Designing a Minibinder Against RecX

A binder for the regulatory protein RecX from Candidatus Egerieicola faces a mixed surface. The largely helical site is rich in arginine and lysine, with hydrophobic side chains scattered among them. The problem is to bury the nonpolar groups while accommodating the charges beside them. All structures and binding effects described here are computed rather than measured.

The target sequence is: MKIQQIREKDKGFYLIALDEGKDLILHGEIVARHHLKEGQEIDPQELERCKNDALRRKARERAYYLLEYRDHSEGELYQKLRRHYPDQIAAEAVAKCKEYGLLDDAAYAKKLAEYYLNRKLFSFRRALMEMGKKGLDRQLAKESLEAVQADPAEQLEKIIQKKYAKKLAQGKEGRQKVFAALARLGFDYQDIKTALSEYNWEENEEE

The starting binder sequence is: MTKEEREVLAEEILKGVEILVEEGGTEEDLKNAYKLDVFEYPEYEKELKELYEEALEIFRKMEAEK

In silico complex, binder last:
Amino acid sequence: MKIQQIREKDKGFYLIALDEGKDLILHGEIVARHHLKEGQEIDPQELERCKNDALRRKARERAYYLLEYRDHSEGELYQKLRRHYPDQIAAEAVAKCKEYGLLDDAAYAKKLAEYYLNRKLFSFRRALMEMGKKGLDRQLAKESLEAVQADPAEQLEKIIQKKYAKKLAQGKEGRQKVFAALARLGFDYQDIKTALSEYNWEENEEE
Amino acid sequence: MTKEEREVLAEEILKGVEILVEEGGTEEDLKNAYKLDVFEYPEYEKELKELYEEALEIFRKMEAEK
């Protein structure tokens, strides 16, 4: 298999025309690394190494793009890369991002724990599940949530005052809807019952 | 899971069923509680499934008597 032509197609990317098979588009860094030249004989194994290096570069660039947009856990980034790249290549890209300080699961977990407990006002259990969906290690997530030291009673009071005062004024039906909404946030039912006991809205309970 | 641990968990789940009936909750609330517990304690998924199936039966009986 012979390289018939190497020409720049886009900024920094080169078309590698072969006498048989499909042409390649490679970044100039890969062309240089593999010493590719017009007229060169290239065997299938060397061609495969070039293709794999191109995949490694693409995976790293995708990883950098995703991280520039927002923070990710190692697990979340890995899963996103695995949609398009083989296991080894995705794992190498994640490891490289970690080496460069672009991934920090401890810092990300701390940020998410504060966000979920104090801004979203999720219960501990709901926040733990959401952090698991973000690809964080369960023990790290638990430790990060514990460090926030959120008080469920205070969280419930804030939610009720911000969102549900009007609905609680609707009587028994309103109370039942608020209970269900708070239960969906994963709060302990006794804590919810206690929080709702502070409100006098019982005019329509007797049917 | 030890017998003692299962008994403590069963008591907690039953207390939750009683509150759910009192507060006008639904079977979907029990499904959500099950999912959260399994996520927190995946090693006990089988035991939690059994306990929540029992809890659902108790919930239905209590709702029928209400």

The binder has 66 residues, so every residue numbered above 100 belongs to the target. Each design is compared with the parent, the best design so far.

The first design changes valine 8 to lysine and glutamate 23 to phenylalanine. Val8 has no steady target contact, while Glu23, on the first helix, forms a salt bridge with Arg175 and rests against Phe179. In short, binding is likely better, and both substitutions enter the parent. Lys8 makes no steady contact either, but Phe23 lies against Arg175, Phe179, Lys193 and Leu196. Although not tested alone, the ring is the probable contributor, since arginine and lysine offer it hydrocarbon stems to pack against.

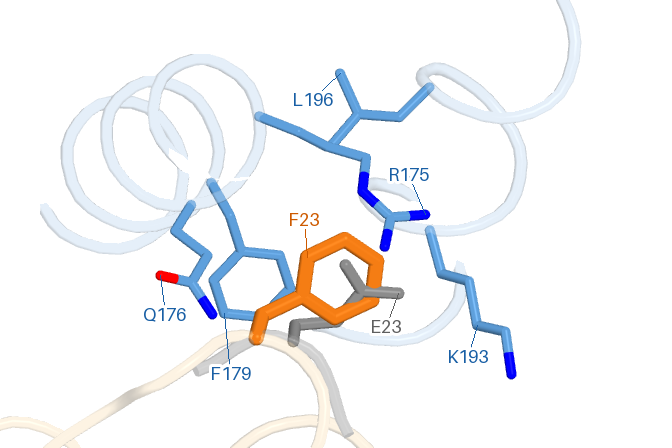
Glutamate 23 to phenylalanine beside Arg175, Phe179, Lys193 and Leu196, with the old side chain gray, the new one orange and target residues blue. Each close-up shows one of several predicted models, with close polar atoms joined by dashes; the text counts only contacts that most of the models share.

Next come glycine 16 to leucine and phenylalanine 23 to glutamate. Gly16 grazes Tyr189, and Phe23 covers the patch just described. Placed in the parent, the pair shifts predicted binding very unfavorably. No reliable pose emerges. Because the starting binder docks with Glu23, suspicion also falls on Leu16, which may lack room.

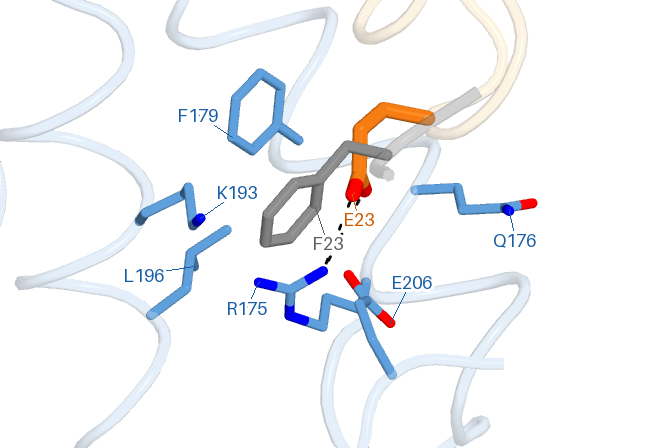
Phenylalanine 23 to glutamate, with Arg175, Phe179, Lys193 and Leu196.

Two changes are made to the parent: phenylalanine 23 to threonine and leucine 36 to glutamate. Besides the ring's contacts, these involve those of Leu36, on the second helix, with Arg125, Met129 and Gly186. The predicted outcome is a steep decline, with no dependable placement on the target. Both helices give up nonpolar surface, and either loss could be responsible.

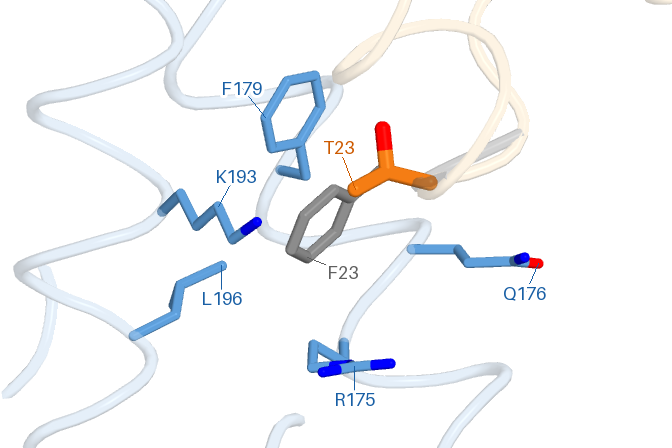
Phenylalanine 23 to threonine, laid onto the parent's pose near Arg175, Phe179 and Leu196.

Consider glutamate 40 to arginine. Glu40 lies against Arg125 and Leu128, and its backbone hydrogen-bonds to Arg138 and Lys142. The result is likely much worse binding. Arg40 touches Phe124 and Leu128 and keeps the bond to Arg138, but not that to Lys142. A long cation is probably unwelcome among three basic target residues.

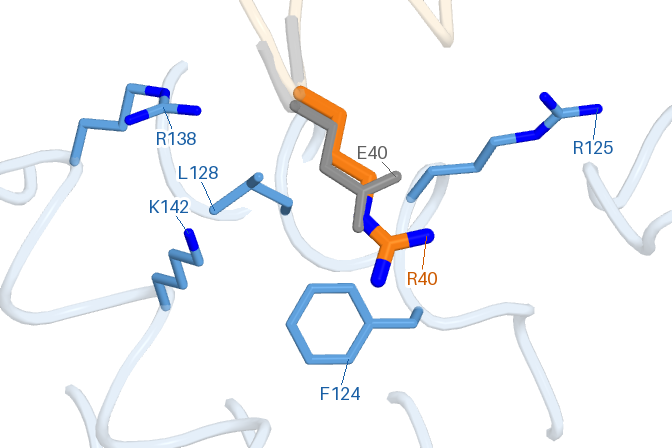
Glutamate 40 to arginine, with Phe124, Arg125, Leu128, Arg138 and Lys142.

Another design changes isoleucine 19 to methionine and glycine 24 to threonine. Ile19 nestles against Phe179, Tyr189, Gln190 and Lys193, while Gly24, in a loop, only brushes Gln176. Together they shift modelled binding sharply for the worse, and the pose becomes uncertain. Flexible methionine may fit less well, or threonine may strain a turn suited to glycine.

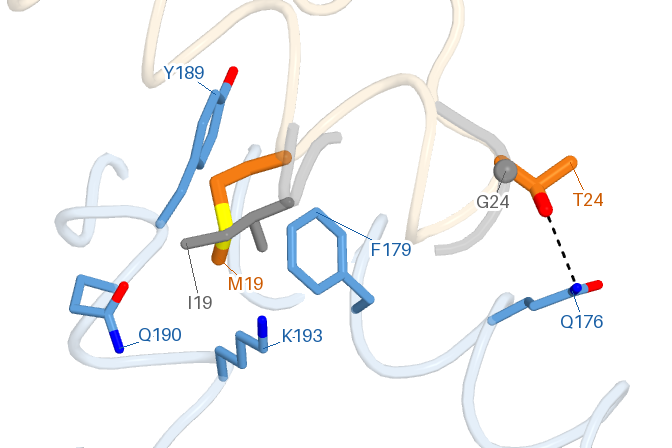
Isoleucine 19 to methionine and glycine 24 to threonine, with Gln176, Phe179, Tyr189, Gln190 and Lys193.

Phenylalanine 23 to glutamate is now paired with glutamate 40 to tyrosine, altering the contacts around both Phe179 and Leu128. The computed outcome is a large decline, and the binder finds no convincing position. Losing Phe23 probably costs something, and bulky Tyr40 may add to that cost.

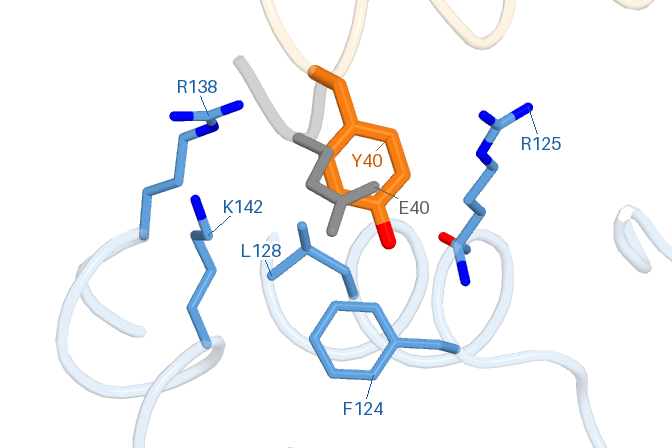
Glutamate 40 to tyrosine, with Arg125, Leu128, Arg138 and Lys142.

Phenylalanine 23 to leucine, made alone, replaces the ring that spans Arg175, Phe179, Lys193 and Leu196. Put briefly, binding is likely worse. Leu23 retains Phe179 and Lys193 but misses the other two. Elsewhere, Phe39 gains contact with Gly132, and Glu40 loses contact with Arg125. Hydrophobicity alone seems insufficient at position 23, where the ring's reach appears to matter.

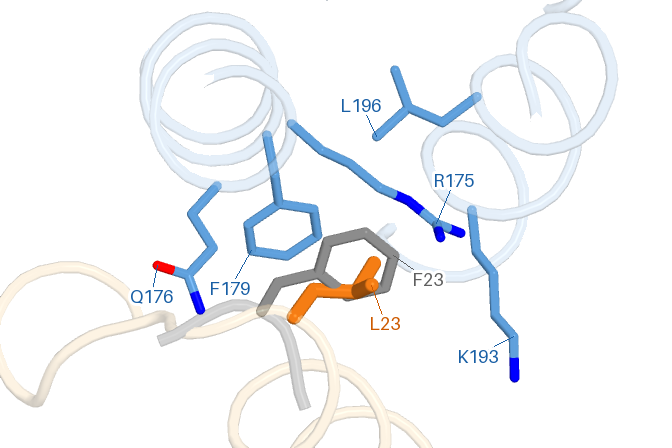
Phenylalanine 23 to leucine, with Arg175, Phe179, Lys193 and Leu196.

Lysine 35 to tryptophan alters a second-helix residue that just reaches Met129. In the parent, it shifts predicted binding unfavorably. Trp35 makes no steady target contact, so its large ring apparently buries nothing useful. The contacts explain little beyond that.

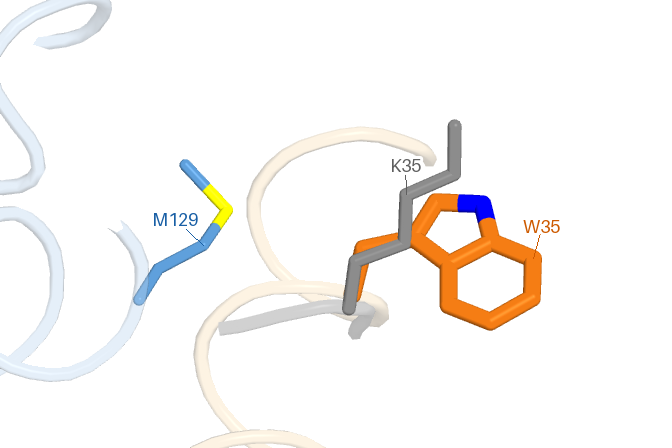
Lysine 35 to tryptophan, with Met129.

The parent next receives glutamate 12 to lysine and lysine 49 to arginine, at positions with no steady target contact. The predicted outcome is an improvement, and both are carried forward. Lys12, on the first helix, forms a salt bridge with Asp188, while Glu40 loses its packing against Arg125. Arg49, on the third helix, has no steady partner. The new charge pair is the plausible cause, although it is not isolated.

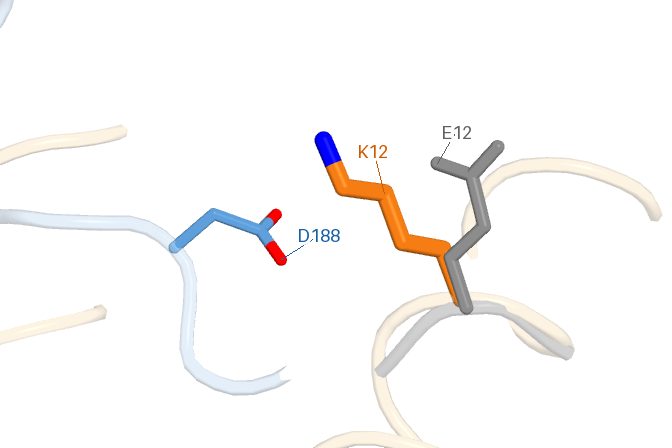
Glutamate 12 to lysine, with Asp188.

Now take aspartate 29 to glycine and glutamate 43 to arginine. The backbone of Asp29 hydrogen-bonds to Tyr189, and Glu43, in a loop, skims Arg138. Binding is likely far worse, with no trustworthy pose. Glycine may loosen the second helix, while Arg43 may be repelled by Arg138.

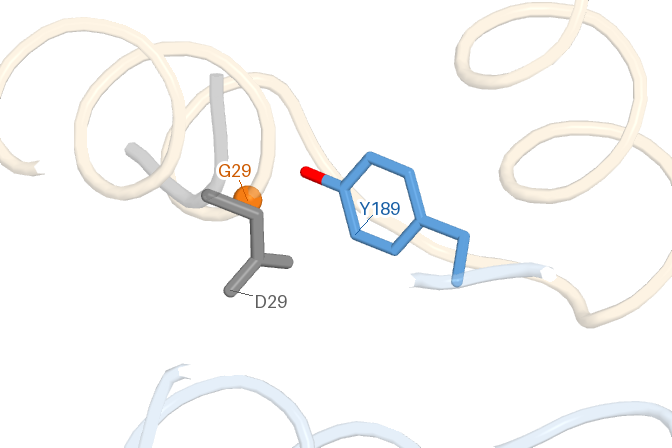
Aspartate 29 to glycine, with Tyr189.

Aspartate 37 to lysine is combined with tyrosine 41 to histidine. Asp37 forms a salt bridge with Arg125, and Tyr41 has only glancing contact with Lys142. These substitutions move predicted binding strongly in the unfavorable direction. Lys37 sits close to the like charge of Arg125, and His41 brushes Arg138. Glu40 leaves Leu128 to pair with Arg125, and the Phe39 backbone bonds to Arg138, but these adjustments apparently cannot offset the repulsion.

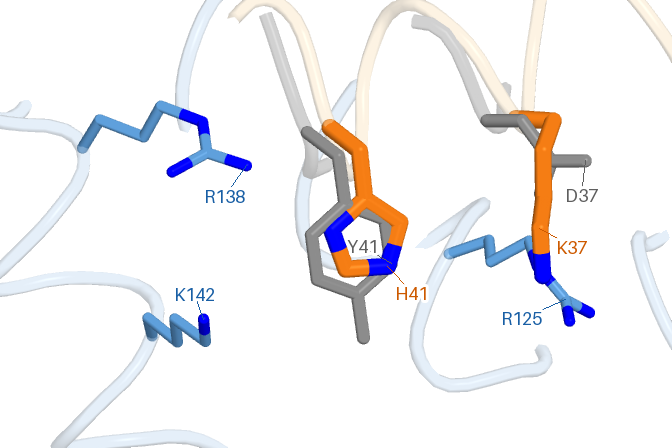
Aspartate 37 to lysine and tyrosine 41 to histidine, with Arg125, Arg138 and Lys142.

The next changes are phenylalanine 23 to tryptophan and leucine 36 to serine, at residues that contact the Phe179 patch and the Arg125 and Met129 pair, respectively. A severe decline is predicted, and no pose is well supported. Tryptophan may be too large, or serine too small and polar. This design cannot separate the two explanations.

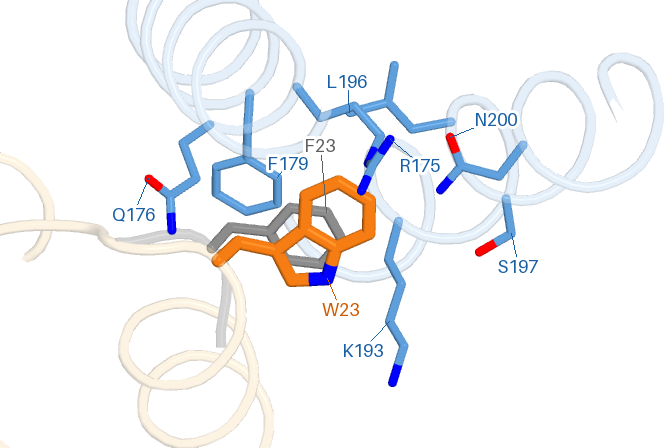
Phenylalanine 23 to tryptophan, with Arg175, Phe179, Lys193 and Leu196.

Alanine 33 to valine accompanies aspartate 37 to lysine in another design. Ala33 lightly touches Arg125 and Tyr189, next to the Asp37 salt bridge. The likely result is much worse binding. Val33 packs against Tyr189, but both Lys37 and Lys12 now lie near Arg125, even as Glu40 pairs with it. Two unfavorable designs sharing Lys37 suggest that the charge reversal is the cause.

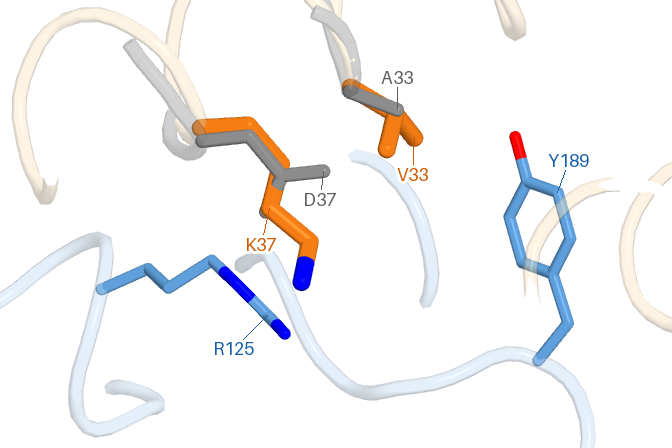
Alanine 33 to valine and aspartate 37 to lysine, with Arg125 and Tyr189.

Asparagine 32 to tyrosine changes a second-helix residue with no steady target contact. Placed in the parent, it shifts predicted binding favorably and is kept. Tyr32 lies against Met129 and Arg184 and hydrogen-bonds to the Arg184 backbone. Nearby, Lys35 gains contact with Met129, Leu36 with Gly186, and Phe39 with Gly132. Tyrosine appears to bridge a gap that asparagine cannot, supplying both a packing surface and a polar tip.

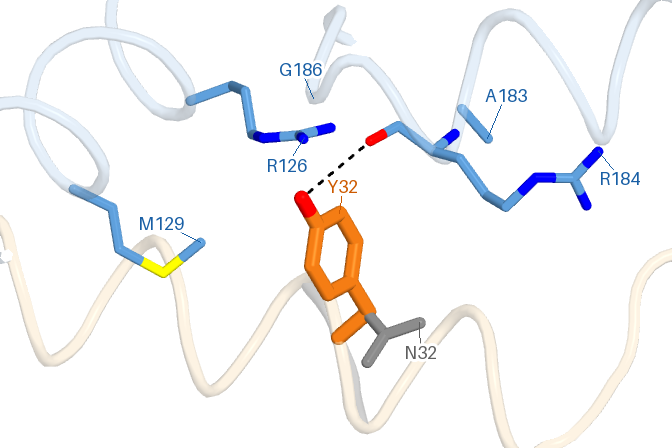
Asparagine 32 to tyrosine, with Met129, Ala183, Arg184 and Gly186.

Leucine 30 to methionine and glutamate 40 to asparagine are then introduced. Leu30 grazes Tyr189, while Glu40 touches Leu128 and bonds through its backbone to Lys142. The predicted outcome is essentially no change, so the parent stands. Met30 remains peripheral, and Leu36 loses contact with Gly186. Asn40 touches Arg125 and Leu128 and hydrogen-bonds to the Arg125 backbone. Position 40 thus seems not to require a negative charge.

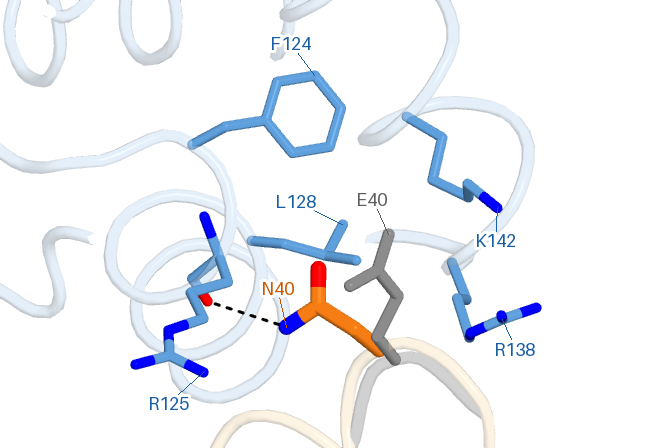
Glutamate 40 to asparagine, with Arg125, Leu128 and Lys142.

Lysine 15 to glutamate is paired with glutamate 22 to aspartate. Lys15 brushes Gln190, and Glu22 forms a salt bridge with Lys193. In short, binding is likely unchanged, and neither is retained. Glu15 packs against Gln190, while the shorter Asp22 loses the bridge and only skims Arg175 and Gln176. Either the effects cancel or both are small.

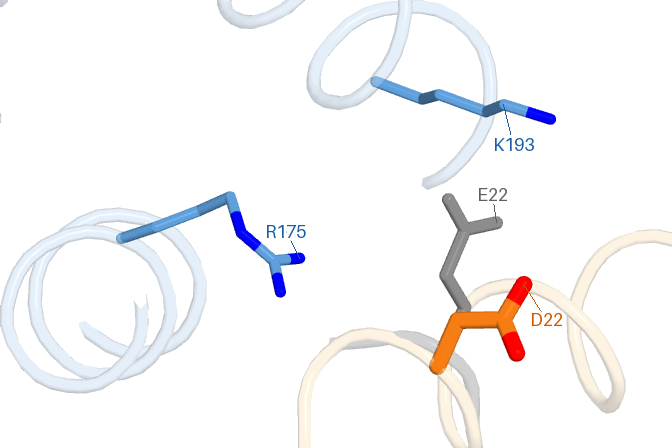
Glutamate 22 to aspartate, with Arg175 and Lys193.

The best design carries Lys8, Lys12, Phe23, Tyr32 and Arg49. It has a confidently modelled interface and is predicted to bind far better than the starting binder.

Its sequence is: MTKEEREKLAEKILKGVEILVEFGGTEEDLKYAYKLDVFEYPEYEKELRELYEEALEIFRKMEAEK

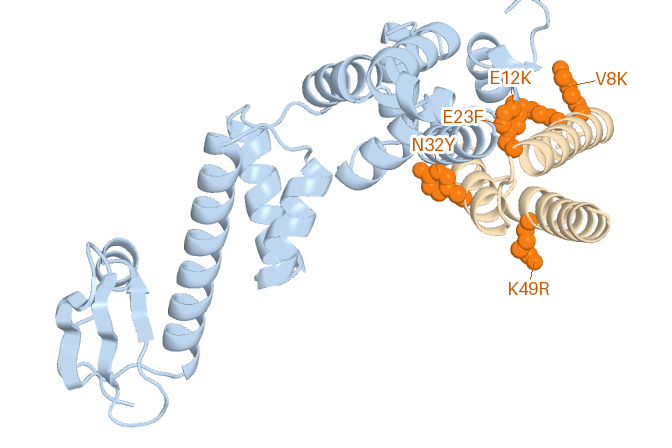
The final complex, with the target pale blue, the binder pale orange and the substituted side chains as orange spheres.

Against this target, the predictions favor two packed regions bordered by matched charges. On the first helix, Ile19 and Leu20 cover Phe179 and Tyr189, and position 23 does best with phenylalanine, which reaches from Arg175 to Leu196. On the second, Tyr32, Leu36 and Phe39 gather around Met129, with the tyrosine also bonding to the target backbone and the Asp29 backbone holding Tyr189. The favored charges are positive at position 12, facing Asp188, and negative at position 37, facing Arg125, while position 40 accepts glutamate or asparagine.

The predictions discourage cations at positions 37 and 40, a smaller side chain at 23, and tryptophan at 35. With less certainty, because these were tested only in pairs, they also discourage polar residues at 36, added bulk at glycines 16 and 24, and glycine at 29.